# Antibody Fv variants against a bacterial nuclear transport factor 2 family protein

Target, a nuclear transport factor 2 family protein: MVNNDSSLESLVARFLQALANKDAAGVEALFADEIDWFVPGHPDLPWTGARSKGSQVAEYFHTMWPHFDSDKSSVQLDKLVLSGEDAVIFATFAHTARSTGRSFVTPAVLHLVAADGEFVRMHLSEDTEAVARAFFD

Starting Fv, numbered sequentially along each chain: VH: QVQLVQSGAEVKKPGASVKVSCKGSGYTKSIIFIHWVRQAPGQRLEWIGEILFNDEDKRYNQKFKGRVTLTVDISASTAYMELSSLRSEDTAVYYCARVDILDLDSDIWGQGTLVTVSS VL: DVVMTQSPLSLPVTPGEPASISCRSSQSLDGWFYLDLLNWYLQKPGQSPQLLIYGASNRASGVPDRFSGSGSGTDFTLKISRVEAEDVGVYYCMQSLNGQWTFGQGTKVEIK

Predicted structure:
């Protein structure tokens, strides 16, 4: 599926399409074998932290999704910036923690880096205090 | 109002090819897919394929792979669908649809192009 | 291949009355964050399809609030709270799983 000749624009389009489809395997297929993946947050939240292998990408989503009430989640994509090998997606996430019923809204920035037609890096930035308060307050 | 203008109706013989154009605007501001869909008389809508406008990354409905070619002319803001080896069952109205990946609440459809294949 | 099945295929209505159209998918259409992979379109006589509902339940821009969508997984419903004369045409559900589109058979709504 992933073509190593794929442009950054094509990789980002397929990434967003796979996310829209809730297709964790489709997202994973866009990543190289060795990656720099980071999602910040409270260490007791099991989806947070670093991942170093492309084979772990789908597991992130399968770990994370069950903790949110999907009926009360929304994403607004605010802006996309492409520069060289870097893609930056600005978004606003709204979620409800399933365990507590508490909702939050956070700005989010996804920084993706491509090499040789595959993503090698994904770093999320978001309001980790808002997330932690929703789960543990 | 209407942002997509398609080429006019065509009458073709079996075995020929047809190339339908779809001209629009605003394609450089976002990541844009052009989808192609057809509707034979009295039938449901049938998806043909998609093409990423600025990159020409494409996917085809497997039913049409080998007979359909999707292309773009970026400088002319125009997408094309070419269907070869025409048969009478290819008689249909052919539509293009513009989907902005960052704005999923408003796709835009062309007016349709009638292609008639008669022996 | 995802199979989309609509019911009913023909729906004669009296203006002012509610209408309901069912759509069933052979595979789950769960999507990202309320964005189930199910859209509803209206094709009025002689016109191109127009988007009514995206992501199963979100009204497209400019669509009157008498239209609503609901459902998840494999079962979806479009409701019109009070049918008006301009609502006649063929209604299609459409799935977009894996970037490929499949339409239902269509439901022809007409005034009786």
């Amino acid at each position: 599926m992933v073509n190593n000749d794929s442009s950054l624009e094509s990789l980002v389009a397929r990434f967003l399409q796979a996310l829209a489809n809730k297709d964790a395997a489709g997202v994973e297929a866009l990543f190289a074998d060795e990656i720099d993946w980071f999602v910040p947050g409270h260490p007791d939240l099991p989806w947070t932290g670093a991942r170093s292998k492309g084979s772990q990408v789908a597991e992130y989503f399968h770990t994370m999704w069950p903790h949110f009430d999907s009926d009360k989640s929304s994403v607004q994509l605010d802006k996309l910036v492409l520069s060289g090998e870097d893609a930056v997606i600005f978004a606003t996430f709204a979620h409800t923690a399933r365990s507590t019923g508490r909702s939050f809204v956070t700005p989010a920035v996804l920084h993706l880096v491509a090499a040789d037609g595959e993503f090698v890096r994904m770093h999320l930035s978001e309001d980790t205090e808002a997330v932690a308060r929703a789960f543990f307050d | 109002q209407v942002q997509l203008v398609q080429s006019g109706a065509e009458v073709k013989k079996p075995g020929a090819s047809v190339k339908v154009s779809c001209k629009g605007s605003g394609y450089t501001k976002s990541i844009i897919f052009i989808h192609w869909v057809r509707q034979a008389p009295g039938q449901r809508l049938e998806w043909i394929g998609e093409i990423l406008f600025n990159d020409e990354d494409k996917r085809y409905n497997q039913k049409f792979k080998g007979r359909v070619t999707l292309t773009v002319d970026i400088s002319a803001s125009t997408a094309y669908m070419e269907l070869s080896s025409l048969r009478s069952e290819d008689t249909a109205v052919y539509y293009c649809a513009r989907v902005d990946i960052l704005d999923l609440d408003s796709d835009i459809w062309g007016q349709g192009t009638l292609v008639t294949v008669s022996s | 291949d995802v199979v989309m099945t609509q019911s009913p295929l023909s729906l004669p209505v009296t203006p002012g009355e509610p209408a309901s159209i069912s759509c069933r998918s052979s595979q789950s259409l769960d999507g990202w964050f309320y964005l189930d992979l199910l859209n509803w379109y209206l094709q009025k006589p002689g016109q191109s399809p127009q988007l009514l509902i995206y992501g199963a339940s979100n009204r497209a821009s400019g669509v009157p609030d008498r239209f609503s969508g609901s459902g998840s997984g494999t079962d979806f419903t479009l409701k019109i709270s009070r049918v008006e004369a301009e609502d006649v045409g063929v209604y299609y559900c459409m799935q977009s799983l894996n970037g490929q589109w499949t339409f239902g058979q269509g439901t022809k709504v007409e005034i009786k």

All structures and binding effects here were computed, and none was measured.

## CDR-H3 and CDR-L3

The first candidate, VH L102F + VL G99N, was predicted to bind more tightly than the start. VH Leu102 had rested against target Leu77, whereas phenylalanine also reached Leu16, Lys79, Leu80 and Ile89. The larger ring plausibly filled this mostly hydrophobic patch between helix and strands better.

VL Asn99 settled against target Gln17, which glycine had only grazed. Target Arg14 lost both a salt bridge to VH Glu50 and a like-charged neighbour, VH Arg59. Neither mutation could be credited alone, and both were carried into the reference, the best design so far.

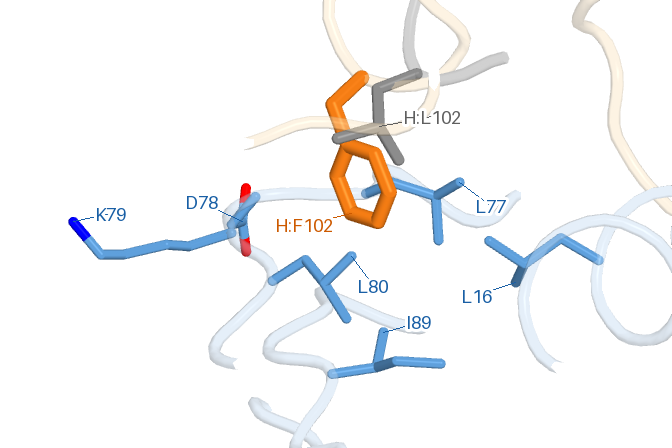
VH L102F with target Leu16, Leu77, Lys79, Leu80 and Ile89, showing the old side chain in gray, the new in orange and target residues in blue. Each close-up shows one of several predicted models, with close polar atoms joined by dashes; only those that persist from model to model count as bonds in the text.

Grafting VH F102Y + VL N98F onto the reference greatly loosened its predicted grip. VH Tyr102 hydrogen-bonded to the backbone of target Leu80 but lost the rest of the patch, suggesting that accommodating the hydroxyl displaced the ring. VL Phe98 kept the backbone hydrogen bond to target Asn21, although it could still have contributed to the loss.

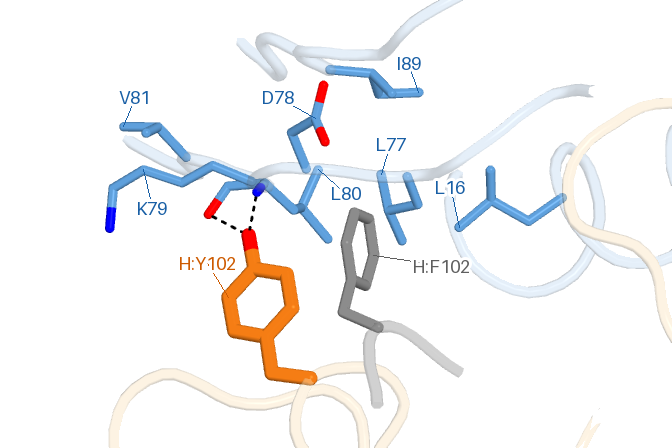
VH F102Y with target Leu16, Leu77, Leu80 and Ile89.

## CDR-H1 and CDR-H2 along the target helix

Carrying VH L52T + VH R59Y, the binder formed a far weaker modelled interaction than the reference. VH Leu52 had lain across target Glu9, Ser10 and Ala13, while the shorter threonine found no lasting contact. VH Tyr59 merely brushed target Gln17, to which arginine had hydrogen-bonded. Either loss could have mattered.

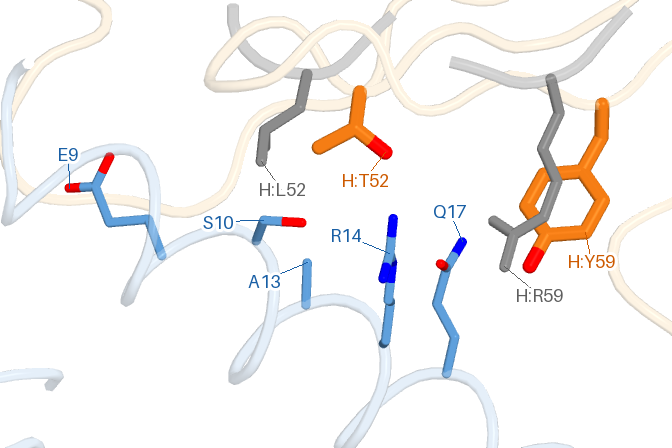
VH L52T + VH R59Y with target Glu9, Ser10, Ala13, Arg14 and Gln17.

VH K29W rendered the binder about as sticky as before in the predictions. Lysine had made no stable contact, and tryptophan only skimmed target Leu80, so the added hydrophobic surface apparently went unused. The reference stayed.

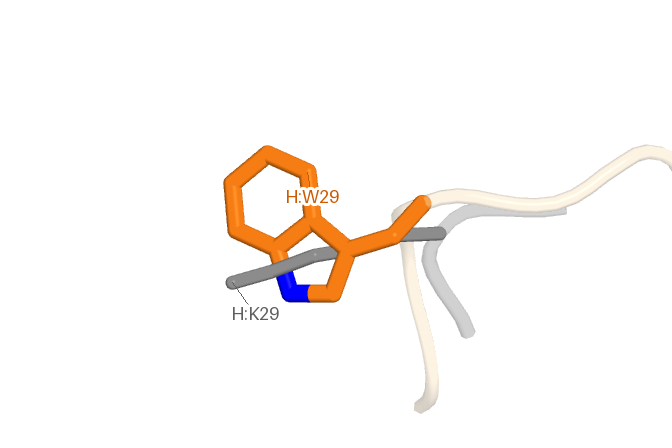
VH K29W, with no target residue near enough to draw.

VH L52T alone left the computed hold far looser than the reference's. The contacts with target Glu9, Ser10 and Ala13 vanished again. VH Phe33 also came off target Ala13, and VH Asp57 lost its hydrogen bond to target Ser10 and salt bridge to Arg14. This mutation was therefore enough for a large loss, perhaps because leucine's reach helped seat its neighbours on the helix.

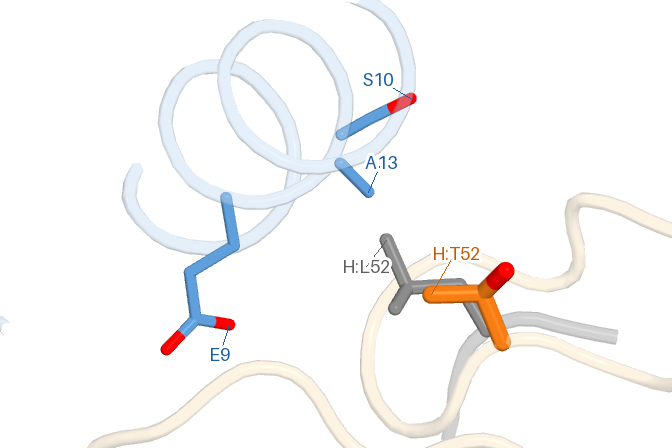
VH L52T with target Glu9, Ser10 and Ala13.

The complex bearing VH F33D + VH D55Y was expected to be much looser than the reference. VH Phe33 had covered target Ala13 and Gln17, whereas aspartate hardly reached Gln17. VH Tyr55 exchanged a hydrogen bond to target Ser7 for one to Glu9, and VH Leu52 slipped off that glutamate. Replacing a ring with a charge beside an alanine was a plausible cost, though the mutations were not separated.

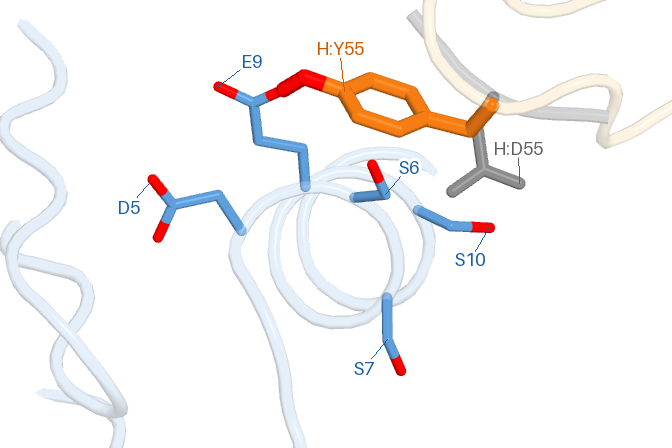
VH D55Y with target Ser6, Ser7, Glu9 and Ser10.

## CDR-L1 and CDR-H3 around target Leu16

VL L35G was predicted to make the binder bind more tightly. Neither leucine nor glycine steadily touched the target, but the surrounding loop gained contacts. VL Asp30 formed a salt bridge with target Lys22, while VL Phe33 met target Leu16 and made a backbone-to-backbone hydrogen bond with Val75. Glycine allows backbone angles that other residues disfavour, which may have let the loop settle. This candidate became the reference.

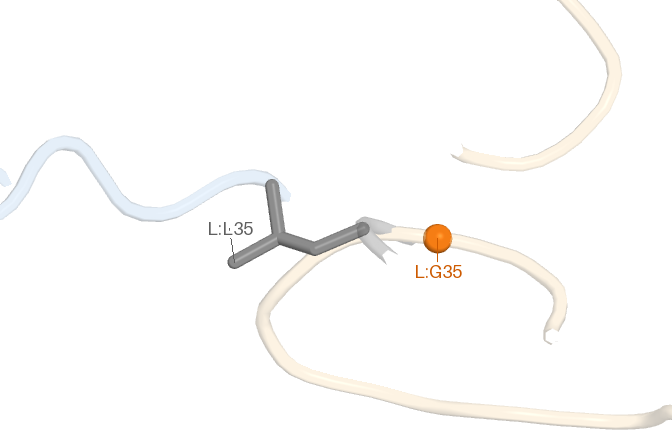
VL L35G, with the old binder laid onto the new pose and no target residue near enough to draw.

Adding VH I101L + VL F33L improved the modelled grip. Like isoleucine before it, VH Leu101 sat against target Leu16. VL Leu33 kept contact with target Leu16, Leu19 and Val75 and added Ala20, though the backbone hydrogen bond disappeared. Both positions stayed hydrophobic, so a better fit in shape at either could explain the gain. Both mutations joined the reference.

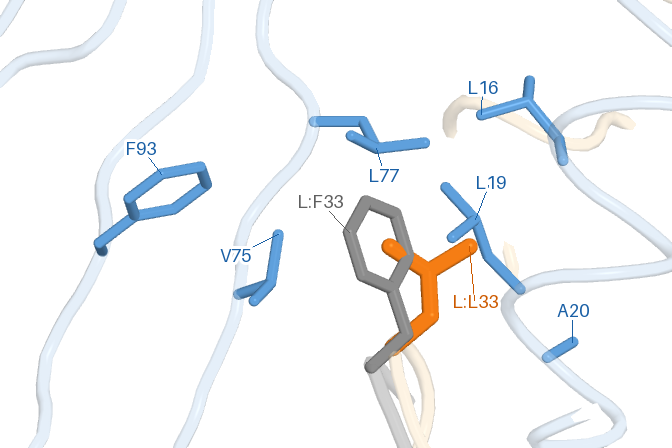
VL F33L with target Leu16, Leu19, Ala20 and Val75.

## The two ends of the target helix

With VH S30G + VH D57S, the predicted interaction roughly matched the reference's. Serine and glycine at VH 30 both just grazed target Glu9. VH Ser57 preserved the hydrogen bond to target Ser10 but gave up the salt bridge to Arg14, suggesting that this charge pair was dispensable. Neither mutation was kept.

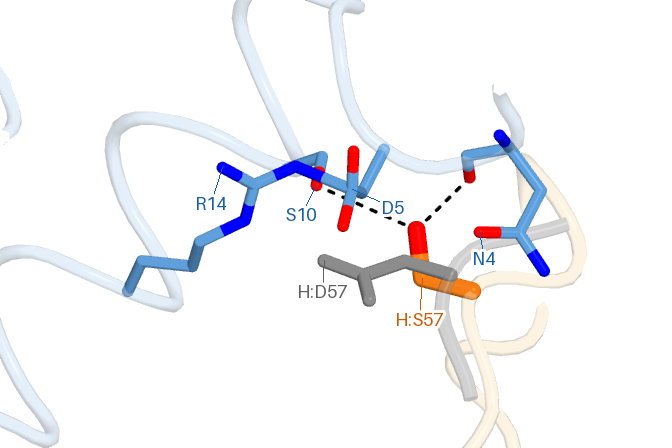
VH D57S with target Ser10 and Arg14.

VH L52K + VL L33G made the binder less sticky in the model. VH Lys52 formed a salt bridge with target Glu9 and still touched Ser10, but lost Ala13. Nearby, VH Glu50 and VH Asp57 lost their hydrogen bonds to target Gln17 and Ser10. VL Gly33 regained the backbone bond to target Val75 but had no side chain to cover Leu16, Leu19 and Ala20. The new polar contacts apparently did not repay these losses.

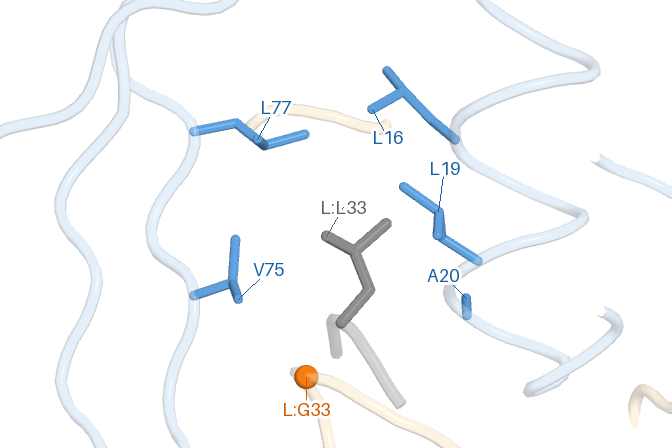
VL L33G with target Leu16, Leu19, Ala20 and Val75.

## Around target Lys22 and the CDR-H3 patch

VH E56G + VL W32Y left the predicted hold about as it was. VH 56 had no persistent contact with either residue. VL Tyr32 retained tryptophan's contacts with target Leu19, Lys22 and Trp65 and its backbone bond to Ala20, losing only Met64. A smaller aromatic seemed sufficient, but the reference was unchanged.

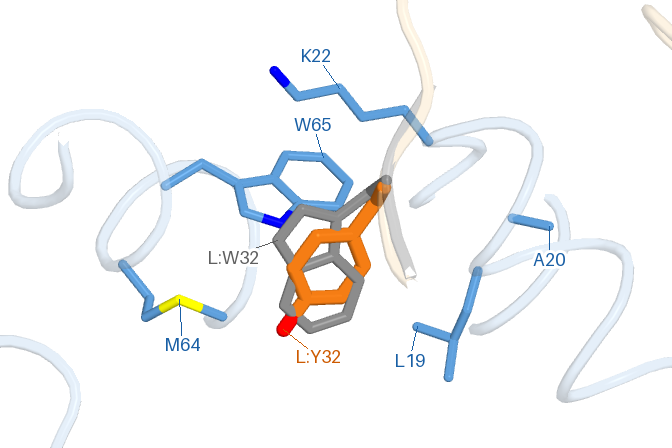
VL W32Y with target Leu19, Ala20, Lys22, Met64 and Trp65.

The complex with VL D30N was computed to be about as tight as the reference. The salt bridge to target Lys22 gave way to glancing contact with Asn21 and Lys22. Surface charge pairs compete with water and often add little, which may have applied here. VL Asp30 was retained.

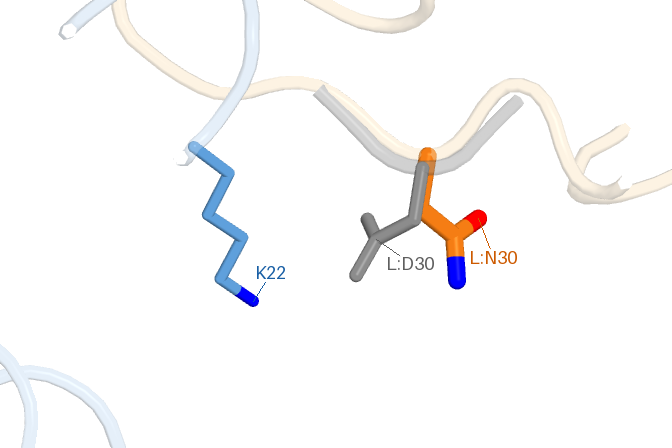
VL D30N with target Lys22.

VH F102D + VL D30S was expected to bind less tightly. VH Asp102 only brushed target Leu77 and Leu80, vacating the patch that phenylalanine had filled, and VL Ser30 lost the salt bridge to target Lys22. Since VL D30N had removed that bridge without evident cost, the missing ring was the likelier cause.

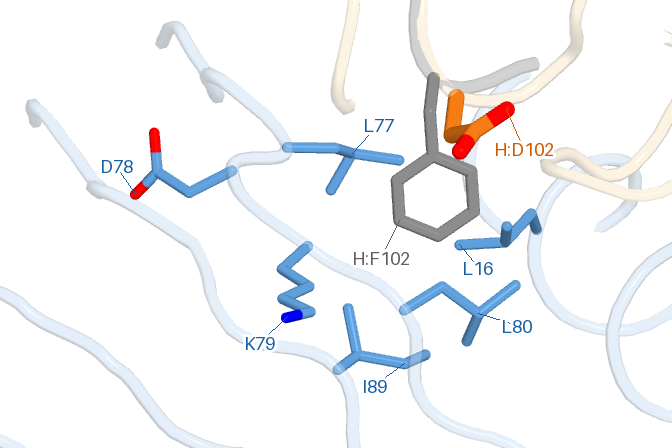
VH F102D with target Leu16, Leu77, Lys79, Leu80 and Ile89.

Putting VL G31E + VL L37I on the reference sharply loosened its predicted grip. VL Glu31 pressed against target Ala20, which glycine had scarcely touched, while VL Ile37 lost leucine's contact with target Asn21. VL Asp30 ended up near the like-charged target Asp71, and VH Phe33 and VH Glu50 lost their contacts with target Gln17. Crowding at VL 31 or beta-branching at VL 37 may have shifted the whole Fv.

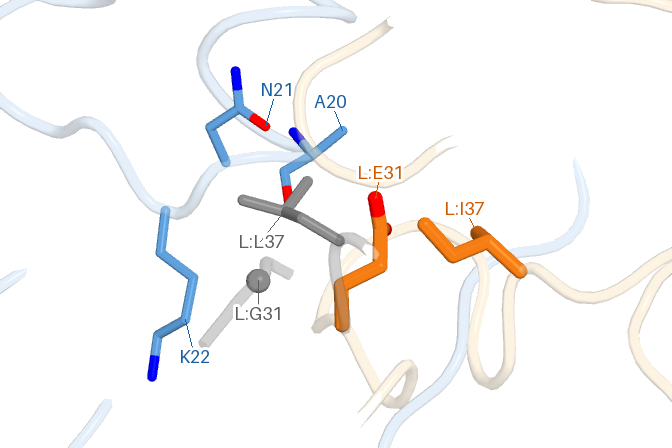
VL G31E + VL L37I with target Ala20, Asn21 and Lys22.

## The whole interface

The best design carried VH I101L + L102F and VL F33L + L35G + G99N. It was predicted to bind far better than the start, with a confidently modelled interface.

Final sequence: VH: QVQLVQSGAEVKKPGASVKVSCKGSGYTKSIIFIHWVRQAPGQRLEWIGEILFNDEDKRYNQKFKGRVTLTVDISASTAYMELSSLRSEDTAVYYCARVDLFDLDSDIWGQGTLVTVSS VL: DVVMTQSPLSLPVTPGEPASISCRSSQSLDGWLYGDLLNWYLQKPGQSPQLLIYGASNRASGVPDRFSGSGSGTDFTLKISRVEAEDVGVYYCMQSLNNQWTFGQGTKVEIK

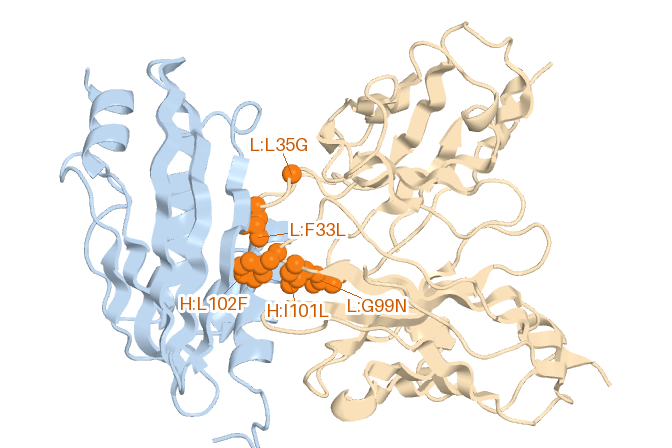
The final complex, with the target pale blue, the binder pale orange and side chains that differ from the start as orange spheres.

Against this target, the predictions favoured well-fitted hydrophobic contacts: phenylalanine at VH 102 in the target's Leu16/Leu77/Leu80/Ile89 patch, leucine at VH 52 against the helix, and leucines at VH 101 and VL 33, introduced together, around target Leu16. They preferred glycine to leucine at VL 35 and accepted tryptophan or tyrosine at VL 32.

The salt bridges from VH Asp57 and VL Asp30 appeared optional. The clearest thing to avoid was threonine at VH 52. On the weaker evidence of paired mutations, the predictions also disfavoured tyrosine or aspartate at VH 102, aspartate at VH 33, lysine at VH 52, glycine at VL 33, and replacing VL Gly31 and VL Leu37 with glutamate and isoleucine.